Q: What is the target?

A: A DUF1579 domain-containing protein from Pseudomonadota, or possibly one domain of it. The binder is an 81-residue helical minibinder. No experiments lie behind this discussion: structures and binding effects alike are computational predictions.

Q: The target sequence is: MGNAQNRSETVPVACPQALDVTALHLYGAWQARWDGVSEAATLTLGRSEDHPDGLRGTIRRPAGQSPAQALVAGDVDNGAFTLEESIDGRAISATWSGSFADQACGKEIRGTWTDTATRIERAFVLRKQPGWQ

The starting binder is: MLLESPADRAFVRDLFHIIAKYLRERPENAELAAEYDRLGDRALGRIYSADEVEELIARADGSIAAEDAFHAYRLLYRRMR

Predicted structure:
């Protein structure tokens, strides 16, 4: 076989329905936007070694926004997107709960971001950026 | 908050064994990994608080990969929310 990550027998569906989205569809870079926040952040997601539906990565916010960078981990399960955010890798500082937009090929996620300390909620949209995966 | 139900105690058992698995990724941690497996083997007969479990994750934190420590803290968070 060639590159194991690119073997033809493992080609994911190019445009999955919302309920058929898997973690493989989500690897890459995402633009994150929140209601009431003018500048976007970059969310980078990759494979979690703990299970096949798992995600790990980082989020980077533009200058002047806090936190500037945080760790994230989460998963996809039956169309539900869940992510936990942590500034220090220990305390959970925010959570993301969302679902996949219809007819968006798994490239658009909408839901609620919640600050765990203040309990402030903001609607978010994640849009997948073009990438090599 | 106390992790006292049978399901909570099974969660604690499983979490301690997961931490032991992470510790064994570095051979110098073999004895510490065995300690966490023994904690897991006894966990069904003991009630832990969330704070006690977090402290036990923290004791292993410096000896495992940062991603693995984060996963352990995240599992506890999800159990308690």
């Amino acid at each position: 076989m060639g590159n194991a990550q690119n073997r033809s027998e493992t080609v994911p569906v190019a445009c999955p329905q919302a309920l058929d989205v898997t973690a493989l569809h989500l690897y890459g870079a995402w633009q994150a936007r929140w209601d009431g926040v003018s500048e976007a952040a970059t969310l980078t997601l990759g494979r979690s070694e703990d299970h096949p539906d798992g995600l790990r990565g980082t989020i980077r916010r533009p200058a002047g926004q806090s936190p500037a960078q945080a760790l994230v981990a989460g998963d996809v399960d039956n169309g539900a997107f869940t992510l936990e955010e942590s500034i220090d890798g220990r305390a959970i500082s925010a959570t993301w709960s969302g679902s996949f937009a219809d007819q968006a090929c798994g490239k658009e996620i909408r839901g609620t971001w919640t600050d765990t300390a203040t309990r402030i909620e903001r609607a978010f949209v994640l849009r997948k950026q073009p990438g090599w995966q | 908050m106390l992790l006292e139900s049978p399901a909570d105690r099974a969660f604690v058992r499983d979490l301690f064994h997961i931490i032991a698995k992470y510790l064994r990724e570095r051979p110098e941690n073999a004895e510490l990994a065995a300690e966490y497996d023994r904690l897991g083997d006894r966990a069904l007969g003991r009630i832990y608080s969330a704070d006690e479990v977090e402290e036990l994750i923290a004791r292993a934190d410096g000896s495992i990969a940062a991603e693995d420590a984060f996963h352990a803290y995240r599992l506890l968070y999800r159990r308690m929310r």

Where do they meet?

A: Target strands offer nonpolar L71, V72 and A73 beside charged R56, D75 and E84, flanked by loops carrying D50, H51, R90 and I92. The binder faces them mainly with helix 4, helped by helices 1 and 3.

Q: Each mutant is compared with the parent, the best design so far. In the model, do binder replacements Y22F, F70Q and R78M tighten or loosen the complex?

A: They loosen it greatly, leaving no reliable pose. Y22 hydrogen-bonds to target D50, F70 covers target L71, V72, A73 and I92, and R78 forms salt bridges with target D75 and E84. Polar glutamine on a greasy patch and neutral methionine beside acids are both plausible culprits.

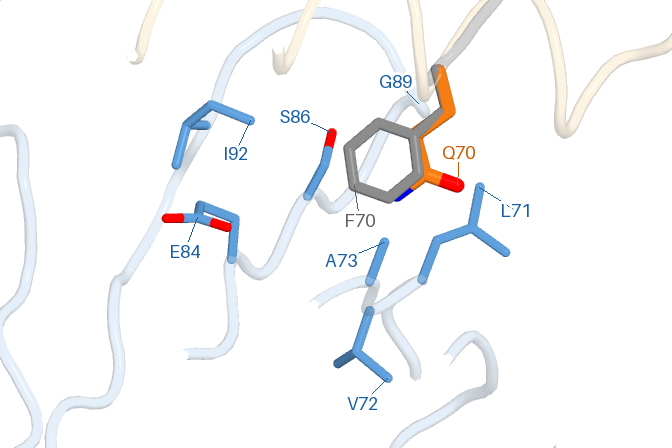
F70Q on the parent's pose near target L71, V72 and I92, with the old side chain gray, the new orange and target residues blue. Throughout, dashed lines are the polar contacts of just the one model drawn; the text follows the consensus of the predictions, so the two can differ.

Q: Is predicted binding impaired by E67A with R74E?

A: Yes, severely, and the placement becomes uncertain. On helix 4, E67 pairs with target R56, and R74 with target D75 and E84. Alanine cannot form a salt bridge, and glutamate probably repels those acids.

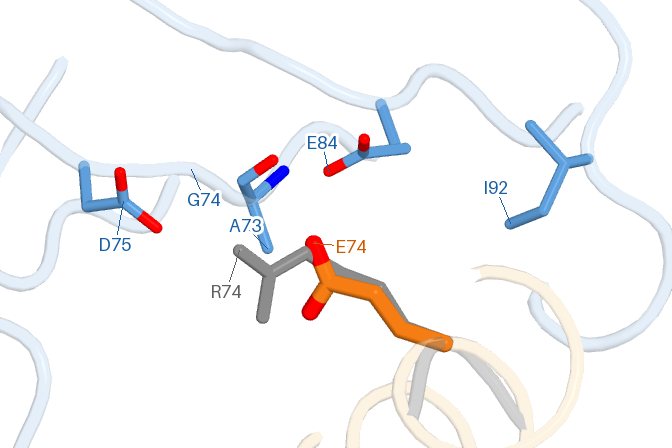
R74E on the parent's pose, near target A73, D75 and E84.

Q: Do Y73H and R78D make the modelled association less stable?

A: Yes, far less, with no dependable arrangement. Y73 rests against target R90, which histidine may cover less well, while D78 would bring negative charge toward target D75 and E84.

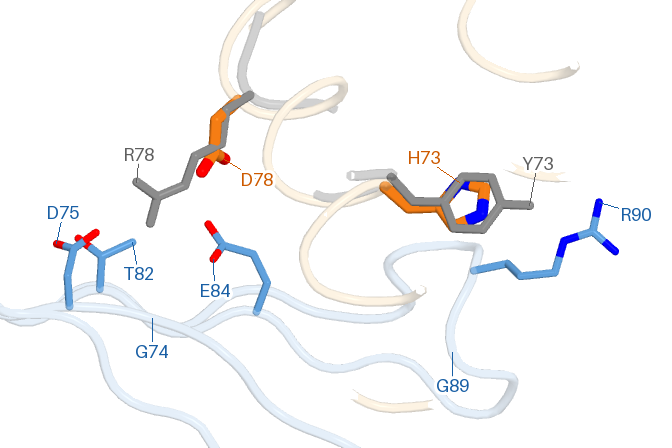
R78D and Y73H, with target D75, E84 and R90.

Q: Do A66R, H71D and R74W, all on helix 4, tighten or loosen the computed complex?

A: They tighten it greatly, and this mutant becomes the parent. A66 had no steady contact; R66 reaches target L71 and hydrogen-bonds to the backbone of target I87 and D88. D71 trades histidine's hydrogen bond to target D50 for a salt bridge with target R56, which binder E67 gives up. W74 sacrifices arginine's salt bridges but spreads across target H51, A73, G74, D75 and E84. A broad ring plausibly suits the space over small alanine and glycine, though the credit cannot be divided.

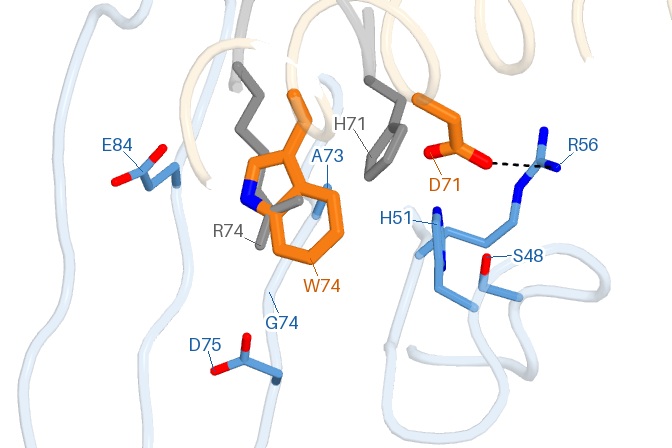
R74W and H71D, with target H51, R56, A73 and E84.

Q: Is binding expected to suffer from K21E, Y22H and E55L?

A: Yes, badly; no trustworthy pose emerges. On helix 1, K21 forms a salt bridge with target D50 and Y22 hydrogen-bonds to it, so the charge reversal is a likely cause. E55, on helix 3, has no steady contact to lose.

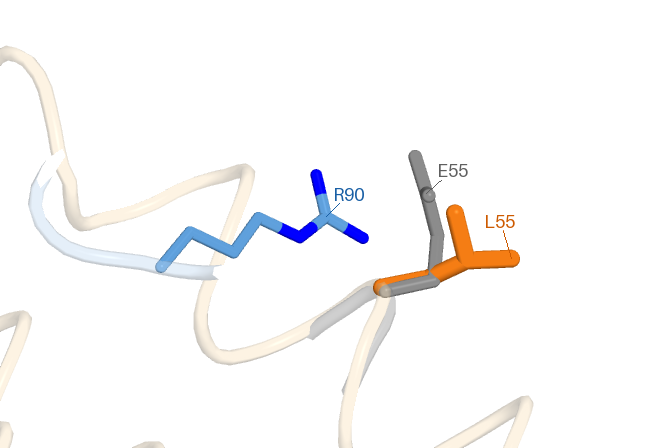
E55L on the parent's pose, with target R90.

Q: Do A58K and F70L destabilize the predicted association?

A: Yes, greatly, leaving the pose unresolved. Leucine may cover the target's L71–A73 stretch less fully than phenylalanine. A58, on helix 3, only grazes target R90, where lysine could add repulsion.

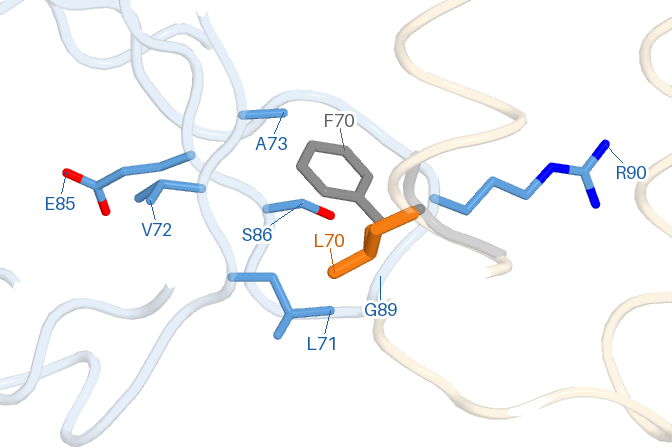
F70L on the parent's pose, near target L71, V72 and A73.

Q: In the model, is the complex tighter or looser with E55G and A58Q?

A: Plainly looser. Position 55 still lacks steady contact and 58 still skims target R90, but binder E54 loses its salt bridge to R90, and F70 loses target I92. Glycine may unsettle helix 3.

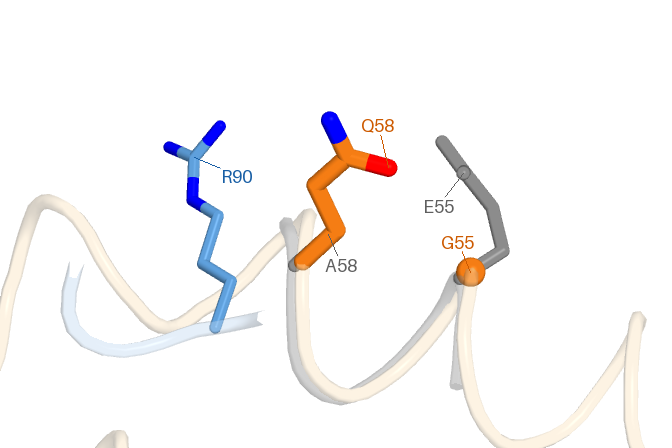
A58Q and E55G, with target R90.

Q: Do E54P and Y77Q impair predicted binding?

A: Yes, heavily. P54 loses glutamate's salt bridge to target R90 and may distort helix 3. Q77, on helix 4, still touches target I92 but lacks tyrosine's hydrogen bond to the R90 backbone. Binder D61 picks up R90, apparently without compensating.

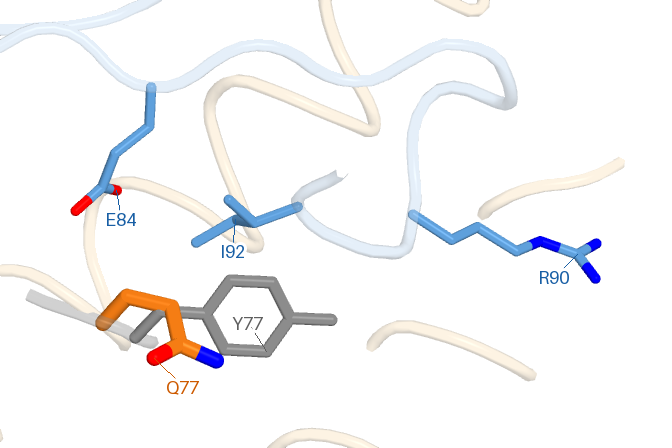
Y77Q, with target E84, R90 and I92.

Q: Is the computed association less stable with D68E and R81Q?

A: Yes, much less, and no convincing pose remains. D68, on helix 4, pairs with target R56, and terminal R81 with target E84. Glutamine drops the charge; glutamate keeps its own but may reach too far.

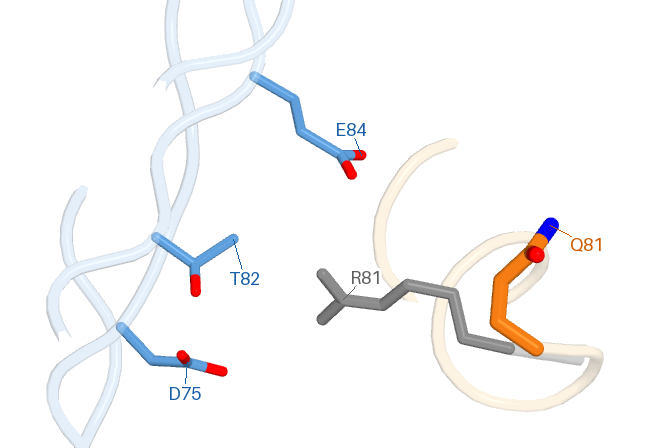
R81Q on the parent's pose, near target D75, T82 and E84.

Q: Does I18L with R81Q tighten or loosen the modelled complex?

A: It plainly tightens it, giving a new parent. L18, on helix 1, touches target D50 as isoleucine did. Q81 releases target E84, which gains a hydrogen bond from binder W74 and contact with Y77. Other hydrogen bonds disappear, so the contacts explain this only partly. R81Q is evidently tolerable here, casting suspicion on D68E in the previous mutant.

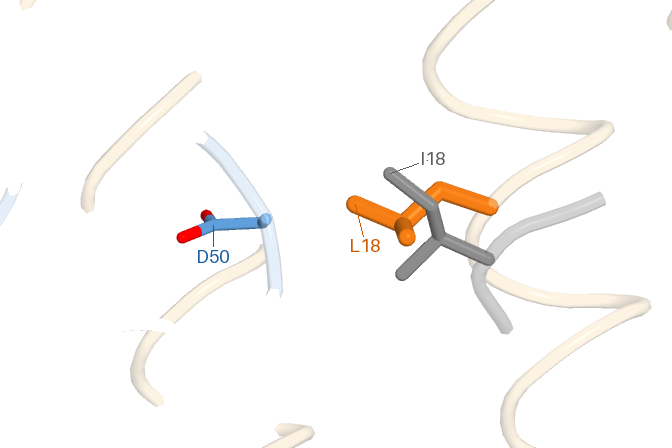
I18L, with target D50.

Q: Is predicted binding impaired by Y22F and E54R?

A: No, it is about the same, and the parent stays. Y22 now only brushes target E49 and D50, and F22 leans against D50. R54 loses the salt bridge and scarcely reaches target R90. Neither the hydroxyl nor that bridge seems essential here.

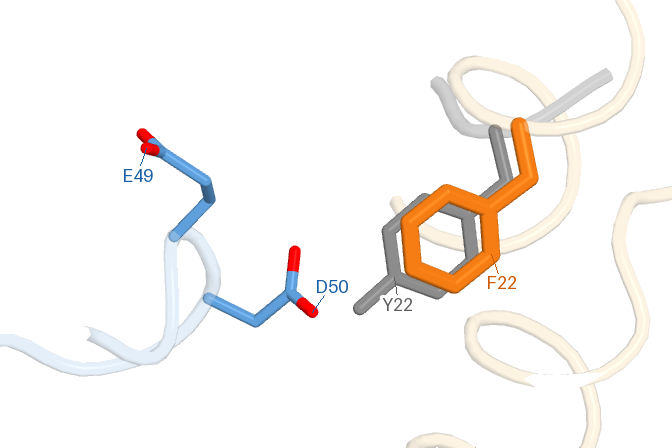
Y22F, with target E49 and D50.

Q: Do F16L, E54L and Q81R make the modelled association less stable?

A: Yes, far less. Position 16, on helix 1, has no steady target contact either way, and L54 lets go of target R90. R81 gains salt bridges to target D75 and E84, while binder R78 loses E84. The arginines may compete, or F16L may disturb the binder's fold.

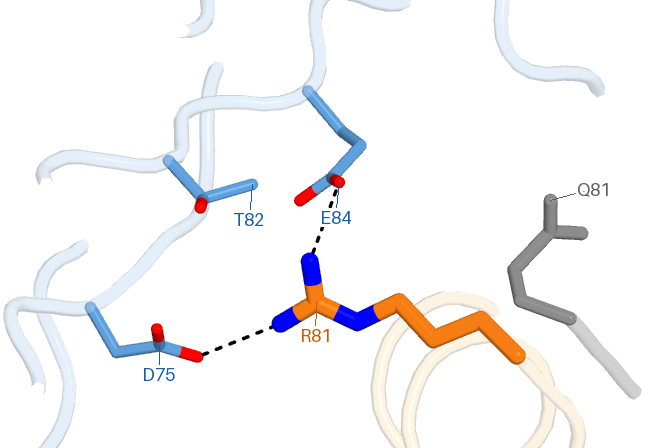
Q81R, with target D75, T82 and E84.

Q: Do F70M and R78N tighten or loosen the predicted complex?

A: They loosen it sharply, with no credible pose. Flexible methionine lacks the flat ring that covers target L71–A73, and short, neutral asparagine cannot reproduce R78's salt bridges to target D75 and E84.

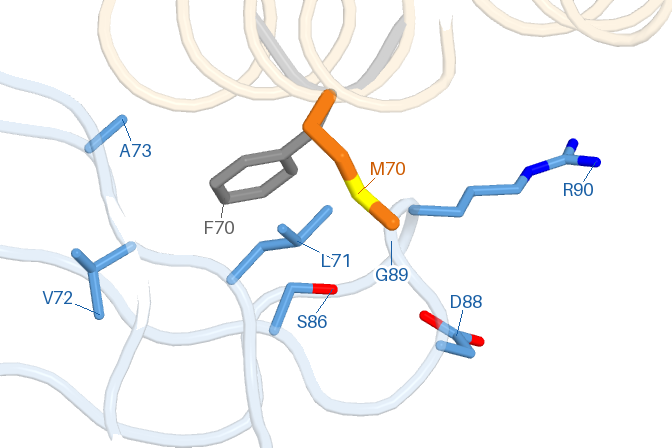
F70M on the parent's pose, near target L71, V72 and S86.

Q: Is computed binding impaired by Y77R and R78Q?

A: Yes, greatly; the binder has no reliable placement. Y77 lies against target E84 and I92, and R78 pairs with target D75 and E84. Shifting the positive charge one position apparently cannot replace this ring and arginine.

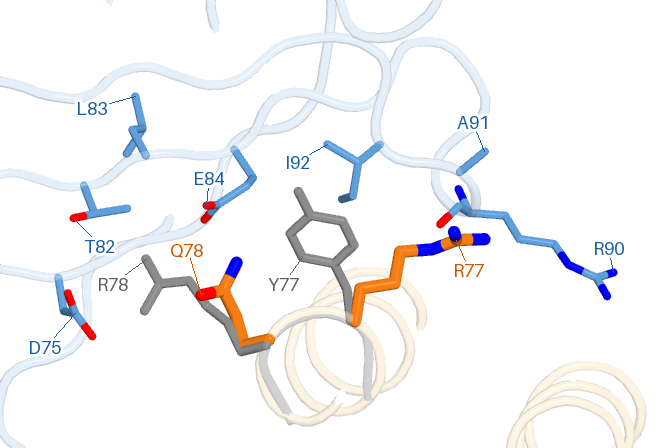
Y77R and R78Q on the parent's pose, near target D75, E84 and I92.

Q: Do E55K, F70V and Y77F reduce the association's predicted stability?

A: Yes, drastically, leaving the pose in doubt. Valine is small for F70's patch and favors helices less. K55 puts positive charge where glutamate grazes target R90, and F77 removes the hydroxyl from a ring touching target E84. Any could contribute.

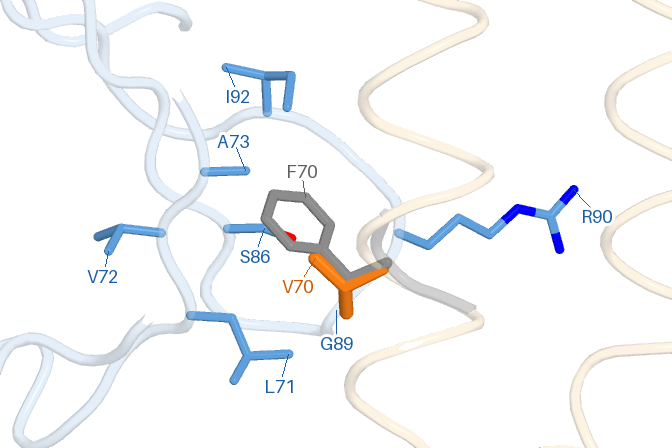
F70V on the parent's pose, near target L71, V72 and I92.

Q: In the model, do Y22F, D68M and R78A tighten or loosen the complex?

A: They loosen it greatly, and no dependable pose is found. Y22F, beside target D50, was tolerated earlier. The likelier cause is removing the charges that pair D68 with target R56 and R78 with target D75 and E84.

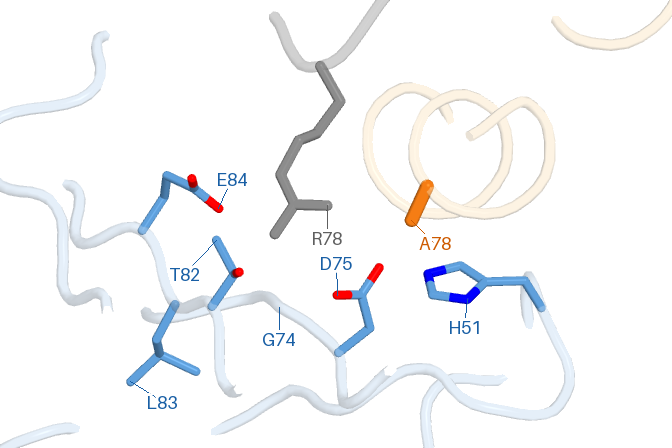
R78A on the parent's pose, near target D75, T82 and E84.

Q: Is predicted binding impaired by L18I and D71H?

A: Not at all; it is plainly enhanced, and this becomes the parent. Both restore starting residues. Position 18 keeps touching target D50. D71 paired with target R56 but sat near the like charge of D50; H71 lies against R56 and hydrogen-bonds to target S48. Relieving that repulsion may help, though neither replacement is isolated.

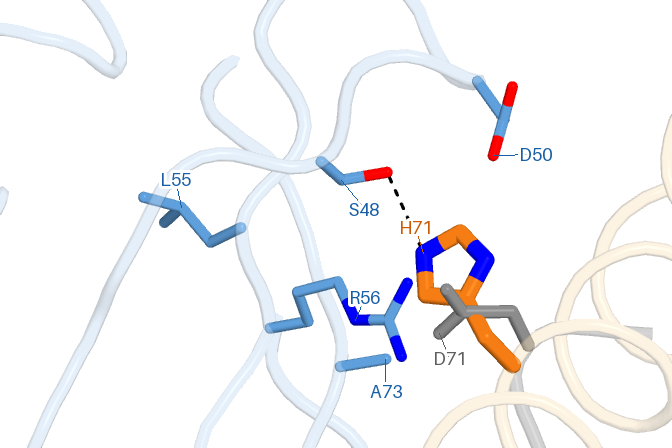
D71H, with target S48, D50 and R56.

Q: Do E54Q and F70L make the computed association less stable?

A: Yes, far less, without a trustworthy pose. Q54 cannot form E54's salt bridge to target R90, but a mutant lacking that bridge held up earlier. Suspicion falls on losing the F70 ring from target L71, V72 and I92.

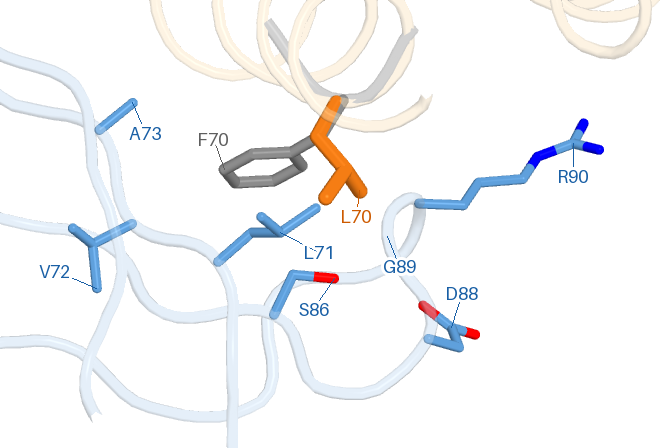
F70L on the parent's pose, near target L71, V72 and G89.

Q: Which design is best overall?

A: The parent produced by L18I and D71H: MLLESPADRAFVRDLFHIIAKYLRERPENAELAAEYDRLGDRALGRIYSADEVEELIARADGSIAREDAFHAYWLLYRRMQ

It differs from the start by A66R, R74W and R81Q, and is predicted to bind far better, with a confidently modelled interface.

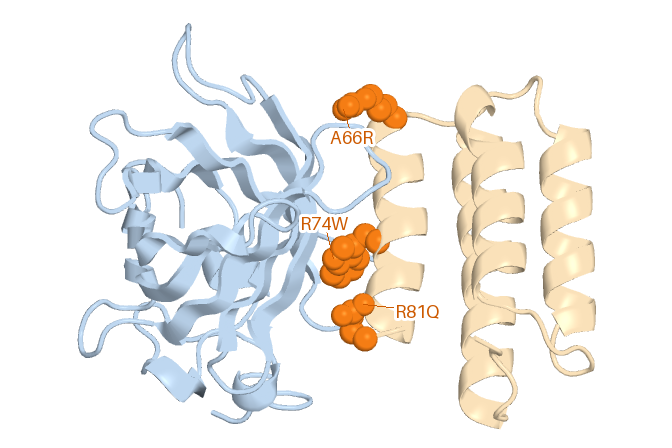
The final complex, target pale blue and binder pale orange, with side chains that differ from the start as orange spheres.

Q: What does this target want from a binder?

A: The predictions favor an aromatic face on helix 4: F70 over target L71, V72 and I92, W74 over target H51, A73 and G74, Y73 against target R90, and Y77 against target E84 and I92. Around it they favor R78 beside target D75 and E84, D68 beside target R56, K21 beside target D50, R66 reaching the target's I87 backbone, and histidine at 71 near target S48.

They disfavor replacing F70 or R78: every such mutant fares far worse, although each carries other replacements too. With the same caveat, they argue against acids facing target D50, D75 or E84, a second arginine at 81 once W74 is present, and glycine or proline in helix 3.